Interviewer: What is the target?

Designer: It is a Ruminococcus protein containing a sporulation initiation factor Spo0A C-terminal domain, and the sequence here may be just one domain. The site is mostly helical, with hydrophobic side chains interspersed with polar and charged ones. The binder is a nanobody.

Interviewer: The target sequence is: MKNDIFKNIAIQNGTTEAEVKREIEKSIAEACKDPNAPINNIGSGTVPTPEEVMEYILKEVVKTKMN

The starting nanobody is: EVQLVESGGGVVQPGGSLRLSCAASGFTLYIIAMYWYRQAAGIERELIASITIIDDTEYVDSVKGRFTISRDNSENTMYLQMNSLRAEDTGLYYCAAAFLSPNPRGGYGLFDYWGQGTLVTVSS

Designer: Numbering runs sequentially along each chain, without an antibody scheme. All structures and outcomes here are computed predictions, not measurements.

Interviewer: What does E58Q do in CDR2, where the glutamate rests against target M66?

Designer: It scores about level with the start and is not kept. Glutamine still meets M66, so that contact seems not to need the charge.

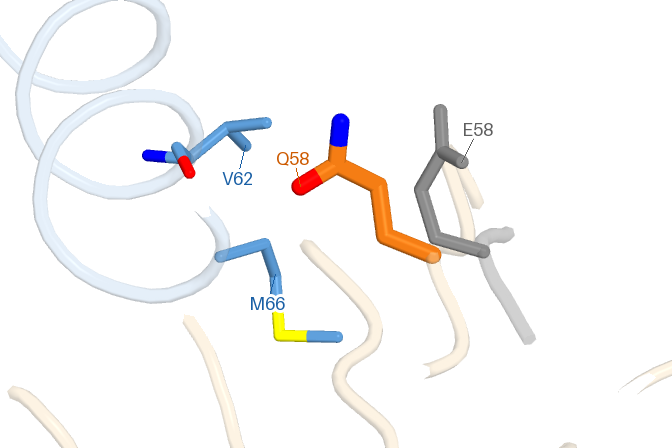
E58Q near target V62 and M66, with the old side chain gray, the new one orange and target residues blue. Each close-up shows one of several predicted models, with close polar atoms joined by dashes; the text counts only contacts that most of the models share.

Interviewer: And G107P in CDR3? The glycine only grazes target S27 and A31.

Designer: The score hardly moves, so glycine stays. Proline reaches target P38 while binder I32 leaves target V61, possibly an even trade.

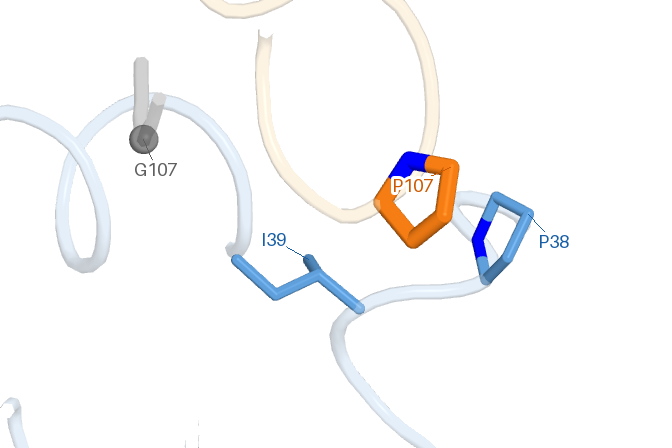
G107P near target P38 and I39, with the old binder laid onto the new pose.

Interviewer: What about I54V+A98L? In CDR2, I54 contacts target I5 and L58, while A98 in CDR3 has no steady partner.

Designer: The pair scores above the start and becomes the best design so far. V54 lies against target D4 and I5, and L98 brushes I57, V61 and V62. Binder A33 and S50 gain target V62 and M66 respectively, and E58 forms a salt bridge with target K63, though binder F27 and I32 lose contacts. The interface may settle differently, but neither substitution can take sole credit.

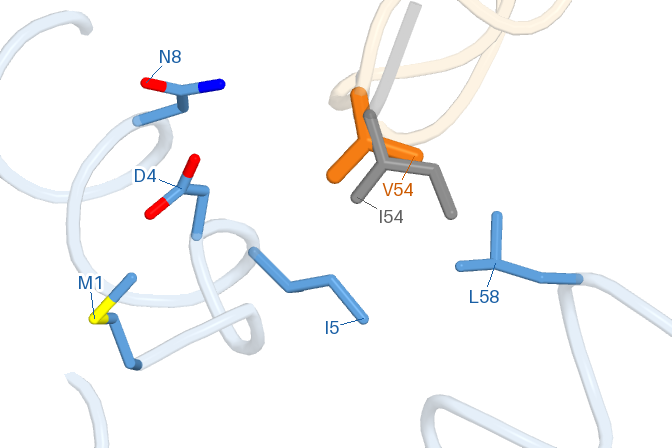
I54V among target M1, D4, I5, N8 and L58.

Interviewer: How does Y30S+V54T+D112G fare? Y30 in CDR1 sits against target I9, N13, V20 and I24, V54 meets D4 and I5, and D112 in CDR3 forms a salt bridge with target K65.

Designer: It scores far below the best design so far. No reliable pose emerges, so new contacts are unknown. Losing the ring, adding polarity or removing the charge could each contribute.

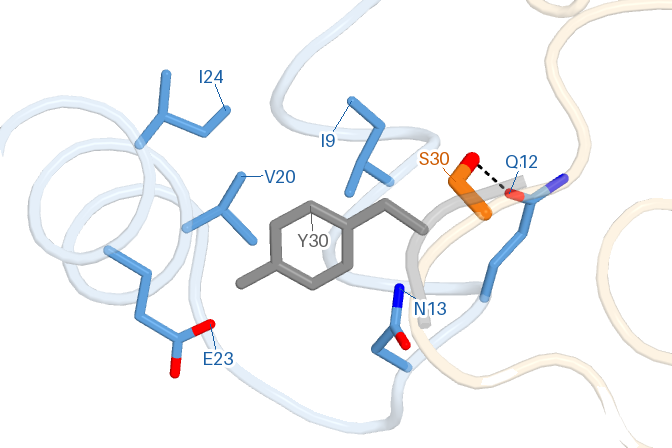
Y30S with target I9, N13, V20 and I24.

Interviewer: And D55G+E58K+Y108L? D55 has no steady contact, E58 meets target K63 and M66, and Y108 in CDR3 lies against target S27, I39 and V53.

Designer: It comes out about even and is set aside. K58 keeps M66 without the salt bridge, L108 keeps only S27, and G55 stays uninvolved. Binder N73 also leaves target N8. These losses may be cheap, or the substitutions may offset one another.

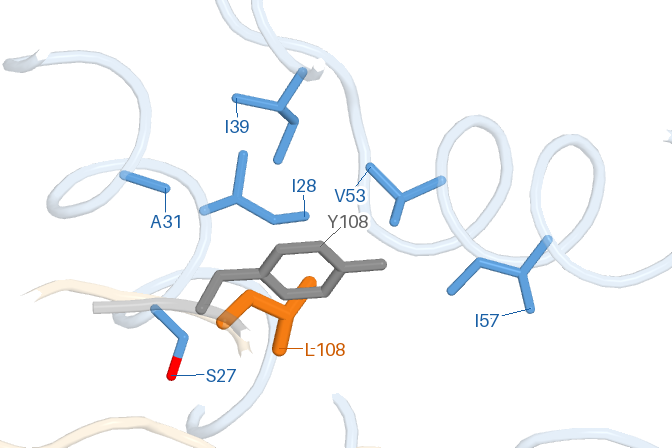
Y108L near target S27, I39 and V53.

Interviewer: E58D+S101A shortens that same glutamate and changes a CDR3 serine with no regular partner. What happens?

Designer: Little changes in the score, and neither is kept. D58 touches target M66 but loses K63, and A101 finds no partner. That salt bridge appears dispensable.

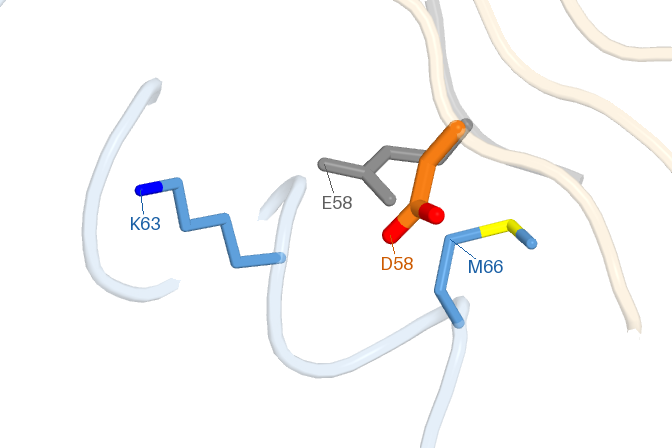
E58D beside target K63 and M66.

Interviewer: What of L29Y+Y30H? L29 skims target Q12 and N13, and Y30 covers the patch of I9, N13, V20 and I24.

Designer: This variant is expected to hurt. Y29 makes a backbone hydrogen bond to target N13. H30 also bonds to N13 and keeps I9, but loses V20 and I24, and binder E58 loses its salt bridge. Reduced hydrophobic coverage is a plausible cause, though the substitutions are not separated.

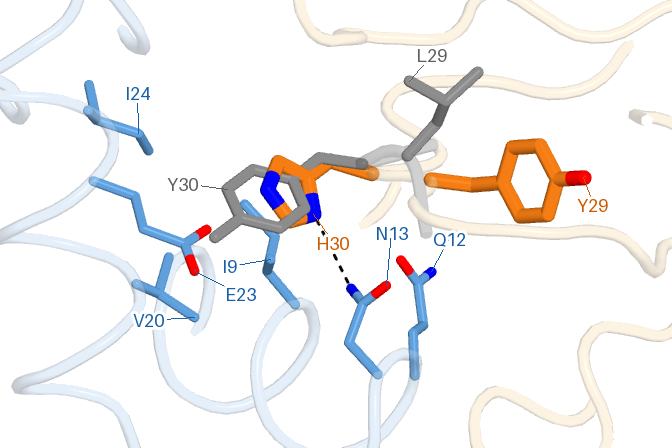
L29Y+Y30H near target I9, Q12, N13, V20 and I24.

Interviewer: And L29Q alone, at that light contact with target Q12 and N13?

Designer: It is expected to help, and joins I54V+A98L in the best design so far. Glutamine touches the same residues just as lightly, while binder F27 regains target Q12 and Y108 loses target S27. A polar side chain may suit this edge position, but the contacts offer no clear explanation.

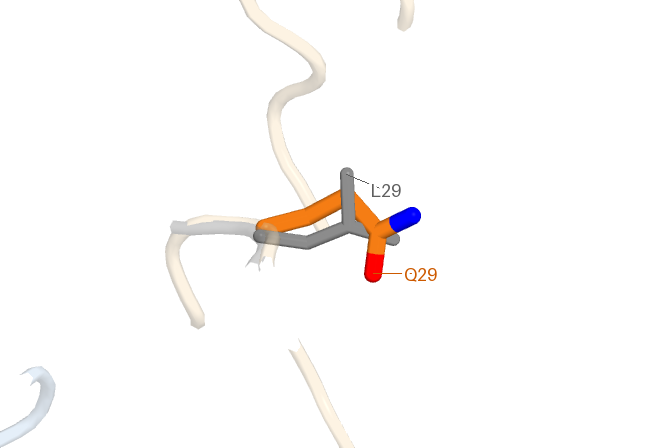
L29Q, with no target residue close enough to draw.

Interviewer: How about Y30L+E58Y? Y30 covers its usual patch, and E58 now meets only target M66.

Designer: The score falls far below the best design so far, and the pose is too uncertain to read. Leucine may be a poor replacement for the ring, but tyrosine at 58 could also be responsible.

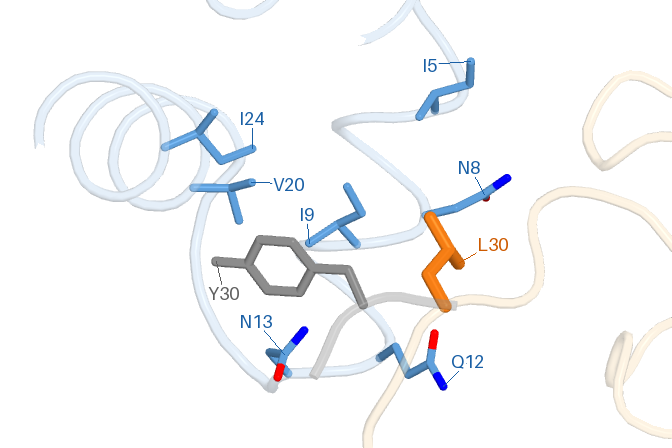
Y30L with target I9, N13, V20 and I24.

Interviewer: In CDR3, what does N103S+G106R+Y108L do? N103 grazes target S27, G106 has no steady contact, and Y108 rests on target I39.

Designer: It scores above the best design so far, and all three are carried forward. S103 makes a backbone hydrogen bond to target S27, L108 lies against that serine, and R106 brushes target E30. Binder P102 trades its bond to S27 for contact with target E23, and I32 gains target I57. The loop may fit the helix better as a whole.

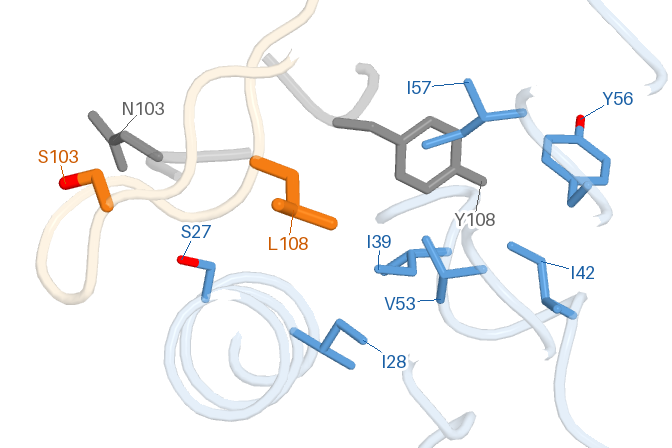
N103S+Y108L near target S27, I28, I39 and V53.

Interviewer: And E58S, where the glutamate still touches target M66?

Designer: That is essentially a tie, so glutamate stays. Serine also reaches M66, suggesting little need for a long side chain.

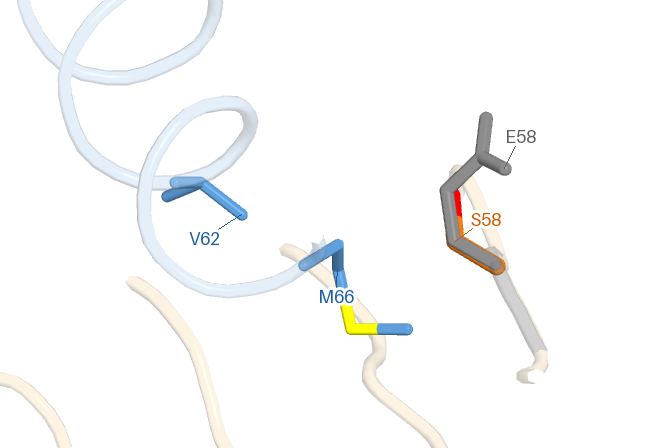
E58S beside target V62 and M66.

Interviewer: What if L108Y puts tyrosine back in place of the leucine against target S27?

Designer: It is expected to hurt badly. Tyrosine finds no steady contact, and binder L100 loses target M54. This isolates a preference for leucine in the present loop, perhaps because the bulkier ring disturbs neighboring packing.

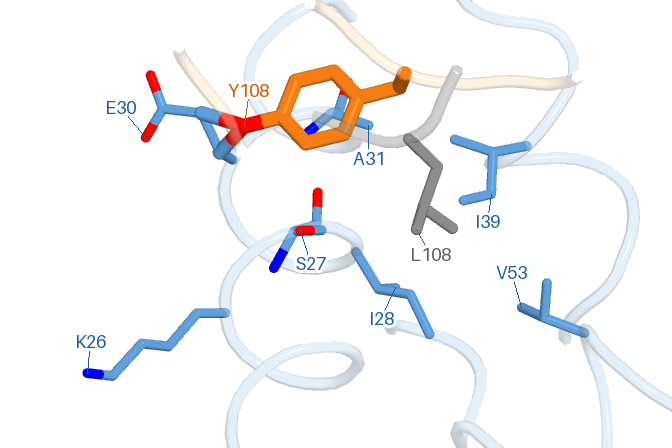
L108Y near target S27, I28, A31, I39 and V53.

Interviewer: And Q29N+L108Y, changing both that leucine and the glutamine that skims target Q12 and N13?

Designer: The pair scores below the best design so far. N29 keeps the light touch, and here Y108 contacts target S27, I28, A31, I39 and V53. However, binder I32, L100 and P102 lose target I57, M54 and E23 respectively. Both variants restoring tyrosine lose the L100 contact, so the ring's effect on its neighbors may outweigh its own packing.

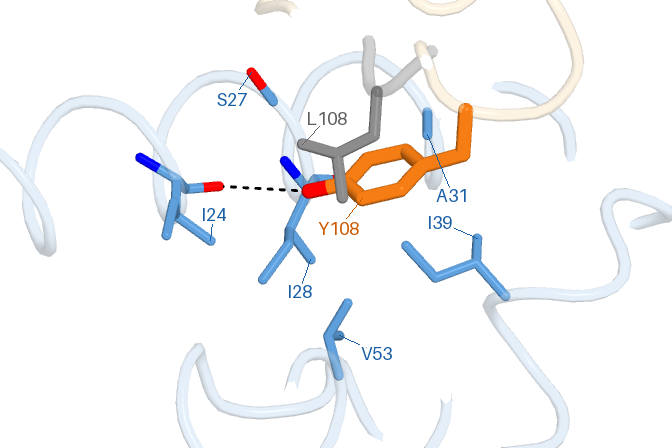
L108Y among target I24, S27, I28, A31, I39 and V53.

Interviewer: What about Q29N+S103N? Q29 is near target Q12 and N13, and S103 has its backbone bond to target S27.

Designer: It scores about the same and is not adopted. Both asparagines preserve those contacts, as seems reasonable for a glancing touch and a bond involving backbone.

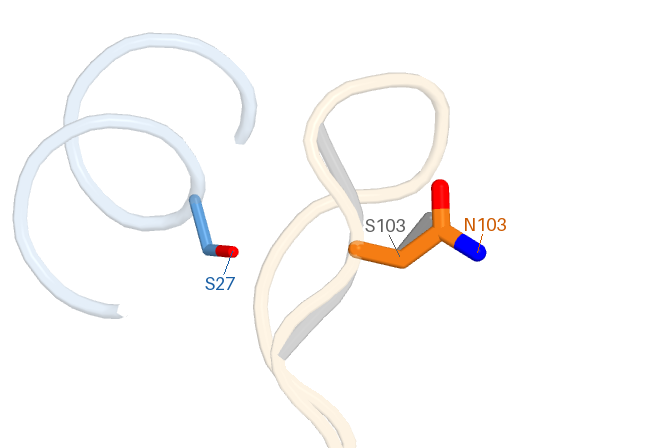
S103N beside target S27.

Interviewer: And Q29N by itself, next to target Q12 and N13?

Designer: No real difference is predicted, and glutamine stays. The shorter amide grazes the same pair, so its length appears unimportant.

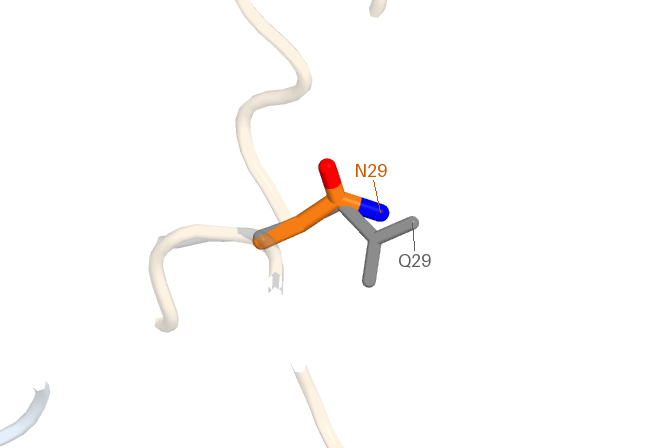
Q29N, with no target residue within drawing distance.

Interviewer: What does Y30T do alone, replacing the ring on target I9, N13, V20 and I24?

Designer: It scores far below the best design so far. Threonine keeps I9 and hydrogen bonds to N13, but misses V20 and I24. Binder F27 and I31 stop packing against target Q12, while N73 bonds to Q12 and loses packing on target N8. The new hydrogen bonds apparently cannot replace a ring spanning the hydrophobic patch.

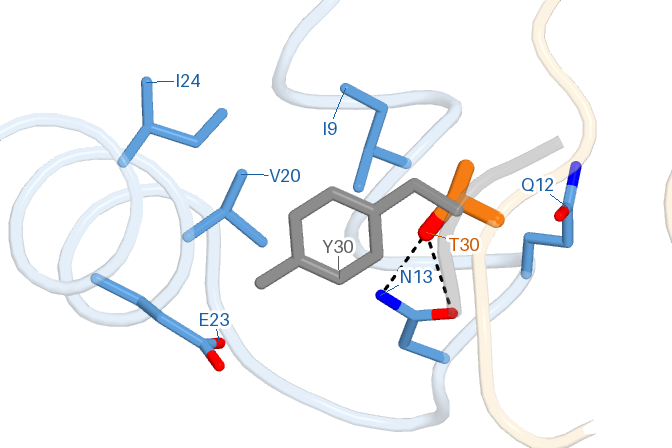
Y30T facing target I9, N13, V20 and I24.

Interviewer: And Q29F+Y30P, changing that tyrosine along with its neighbor by target Q12 and N13?

Designer: This is expected to hurt greatly. F29 remains peripheral, and P30 holds only target I9. Binder V54, P102 and S103 lose target D4, E23 and S27 respectively. Proline's short reach and constrained backbone are likely problems, though F29 may contribute.

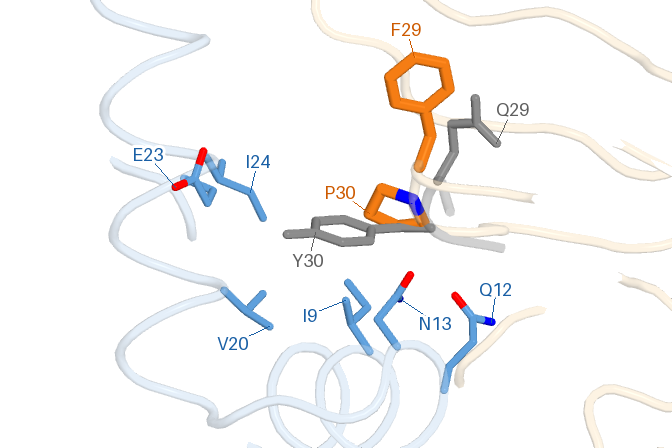
Q29F+Y30P near target I9, Q12, N13, V20 and I24.

Interviewer: How does I31N+G107K do? I31 rests on target Q12 with a backbone hydrogen bond, and G107 skims target S27, E30 and A31.

Designer: It scores roughly level and is left out. N31 only brushes target I9 and Q12, and binder I32 loses target I57. Meanwhile K107 meets A31 and binder N73 engages Q12, which may compensate.

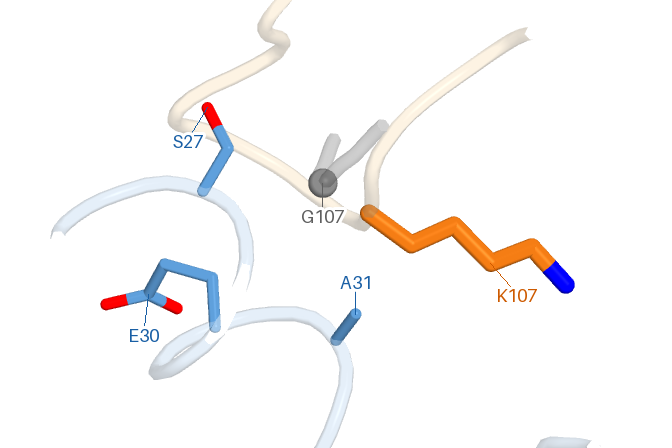
G107K beside target S27, E30 and A31.

Interviewer: And I53V in CDR2? The isoleucine contacts target N8, I9 and L58, with a backbone hydrogen bond to N8.

Designer: The prediction is neutral, so isoleucine stays. Valine keeps the bond but loses the packing. Binder I31 and I32 also lose packing, while N73 bonds to target Q12. The backbone bond may matter more than the extra carbon.

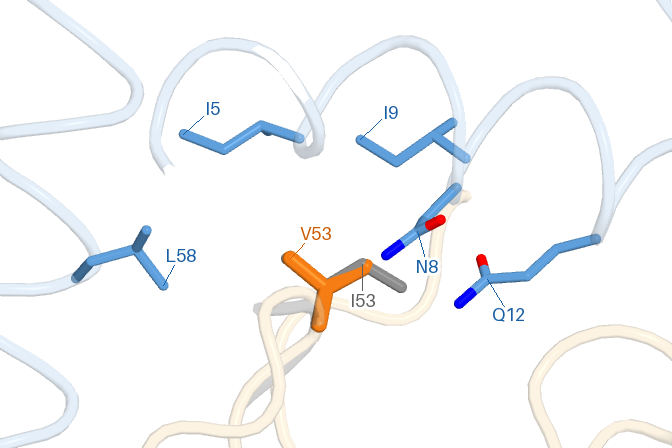
I53V near target N8, I9, Q12 and L58.

Interviewer: Which design is best overall?

Designer: The one carrying L29Q+I54V+A98L+N103S+G106R+Y108L. It scores far above the start, and its predicted interface is moderately confident. Its sequence is: EVQLVESGGGVVQPGGSLRLSCAASGFTQYIIAMYWYRQAAGIERELIASITIVDDTEYVDSVKGRFTISRDNSENTMYLQMNSLRAEDTGLYYCAALFLSPSPRRGLGLFDYWGQGTLVTVSS

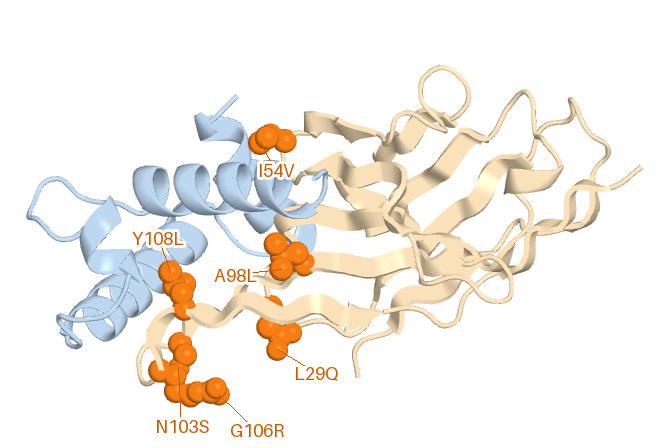
The whole final complex, with the target pale blue, the binder pale orange and side chains that differ from the start as orange spheres.

Interviewer: So what does this target want from a binder?

Designer: The predictions most clearly favor tyrosine at binder position 30, spanning target I9, N13, V20 and I24, and leucine at 108 against target S27 in the final CDR3. They also favor a polar amide at 29, and V54 with L98 as a pair.

Hydrophobic binder residues I32, L100 and L110 cover the target around M54 and I57. Binder I31, I53 and S103 make backbone hydrogen bonds to target Q12, N8 and S27, and D112 pairs with target K65, though no variant isolates that bridge. Binder position 58 tolerates several polar side chains.

The predictions argue against shrinking Y30, even in exchange for a hydrogen bond, and against restoring tyrosine at 108 in this loop, even when it touches more of the target.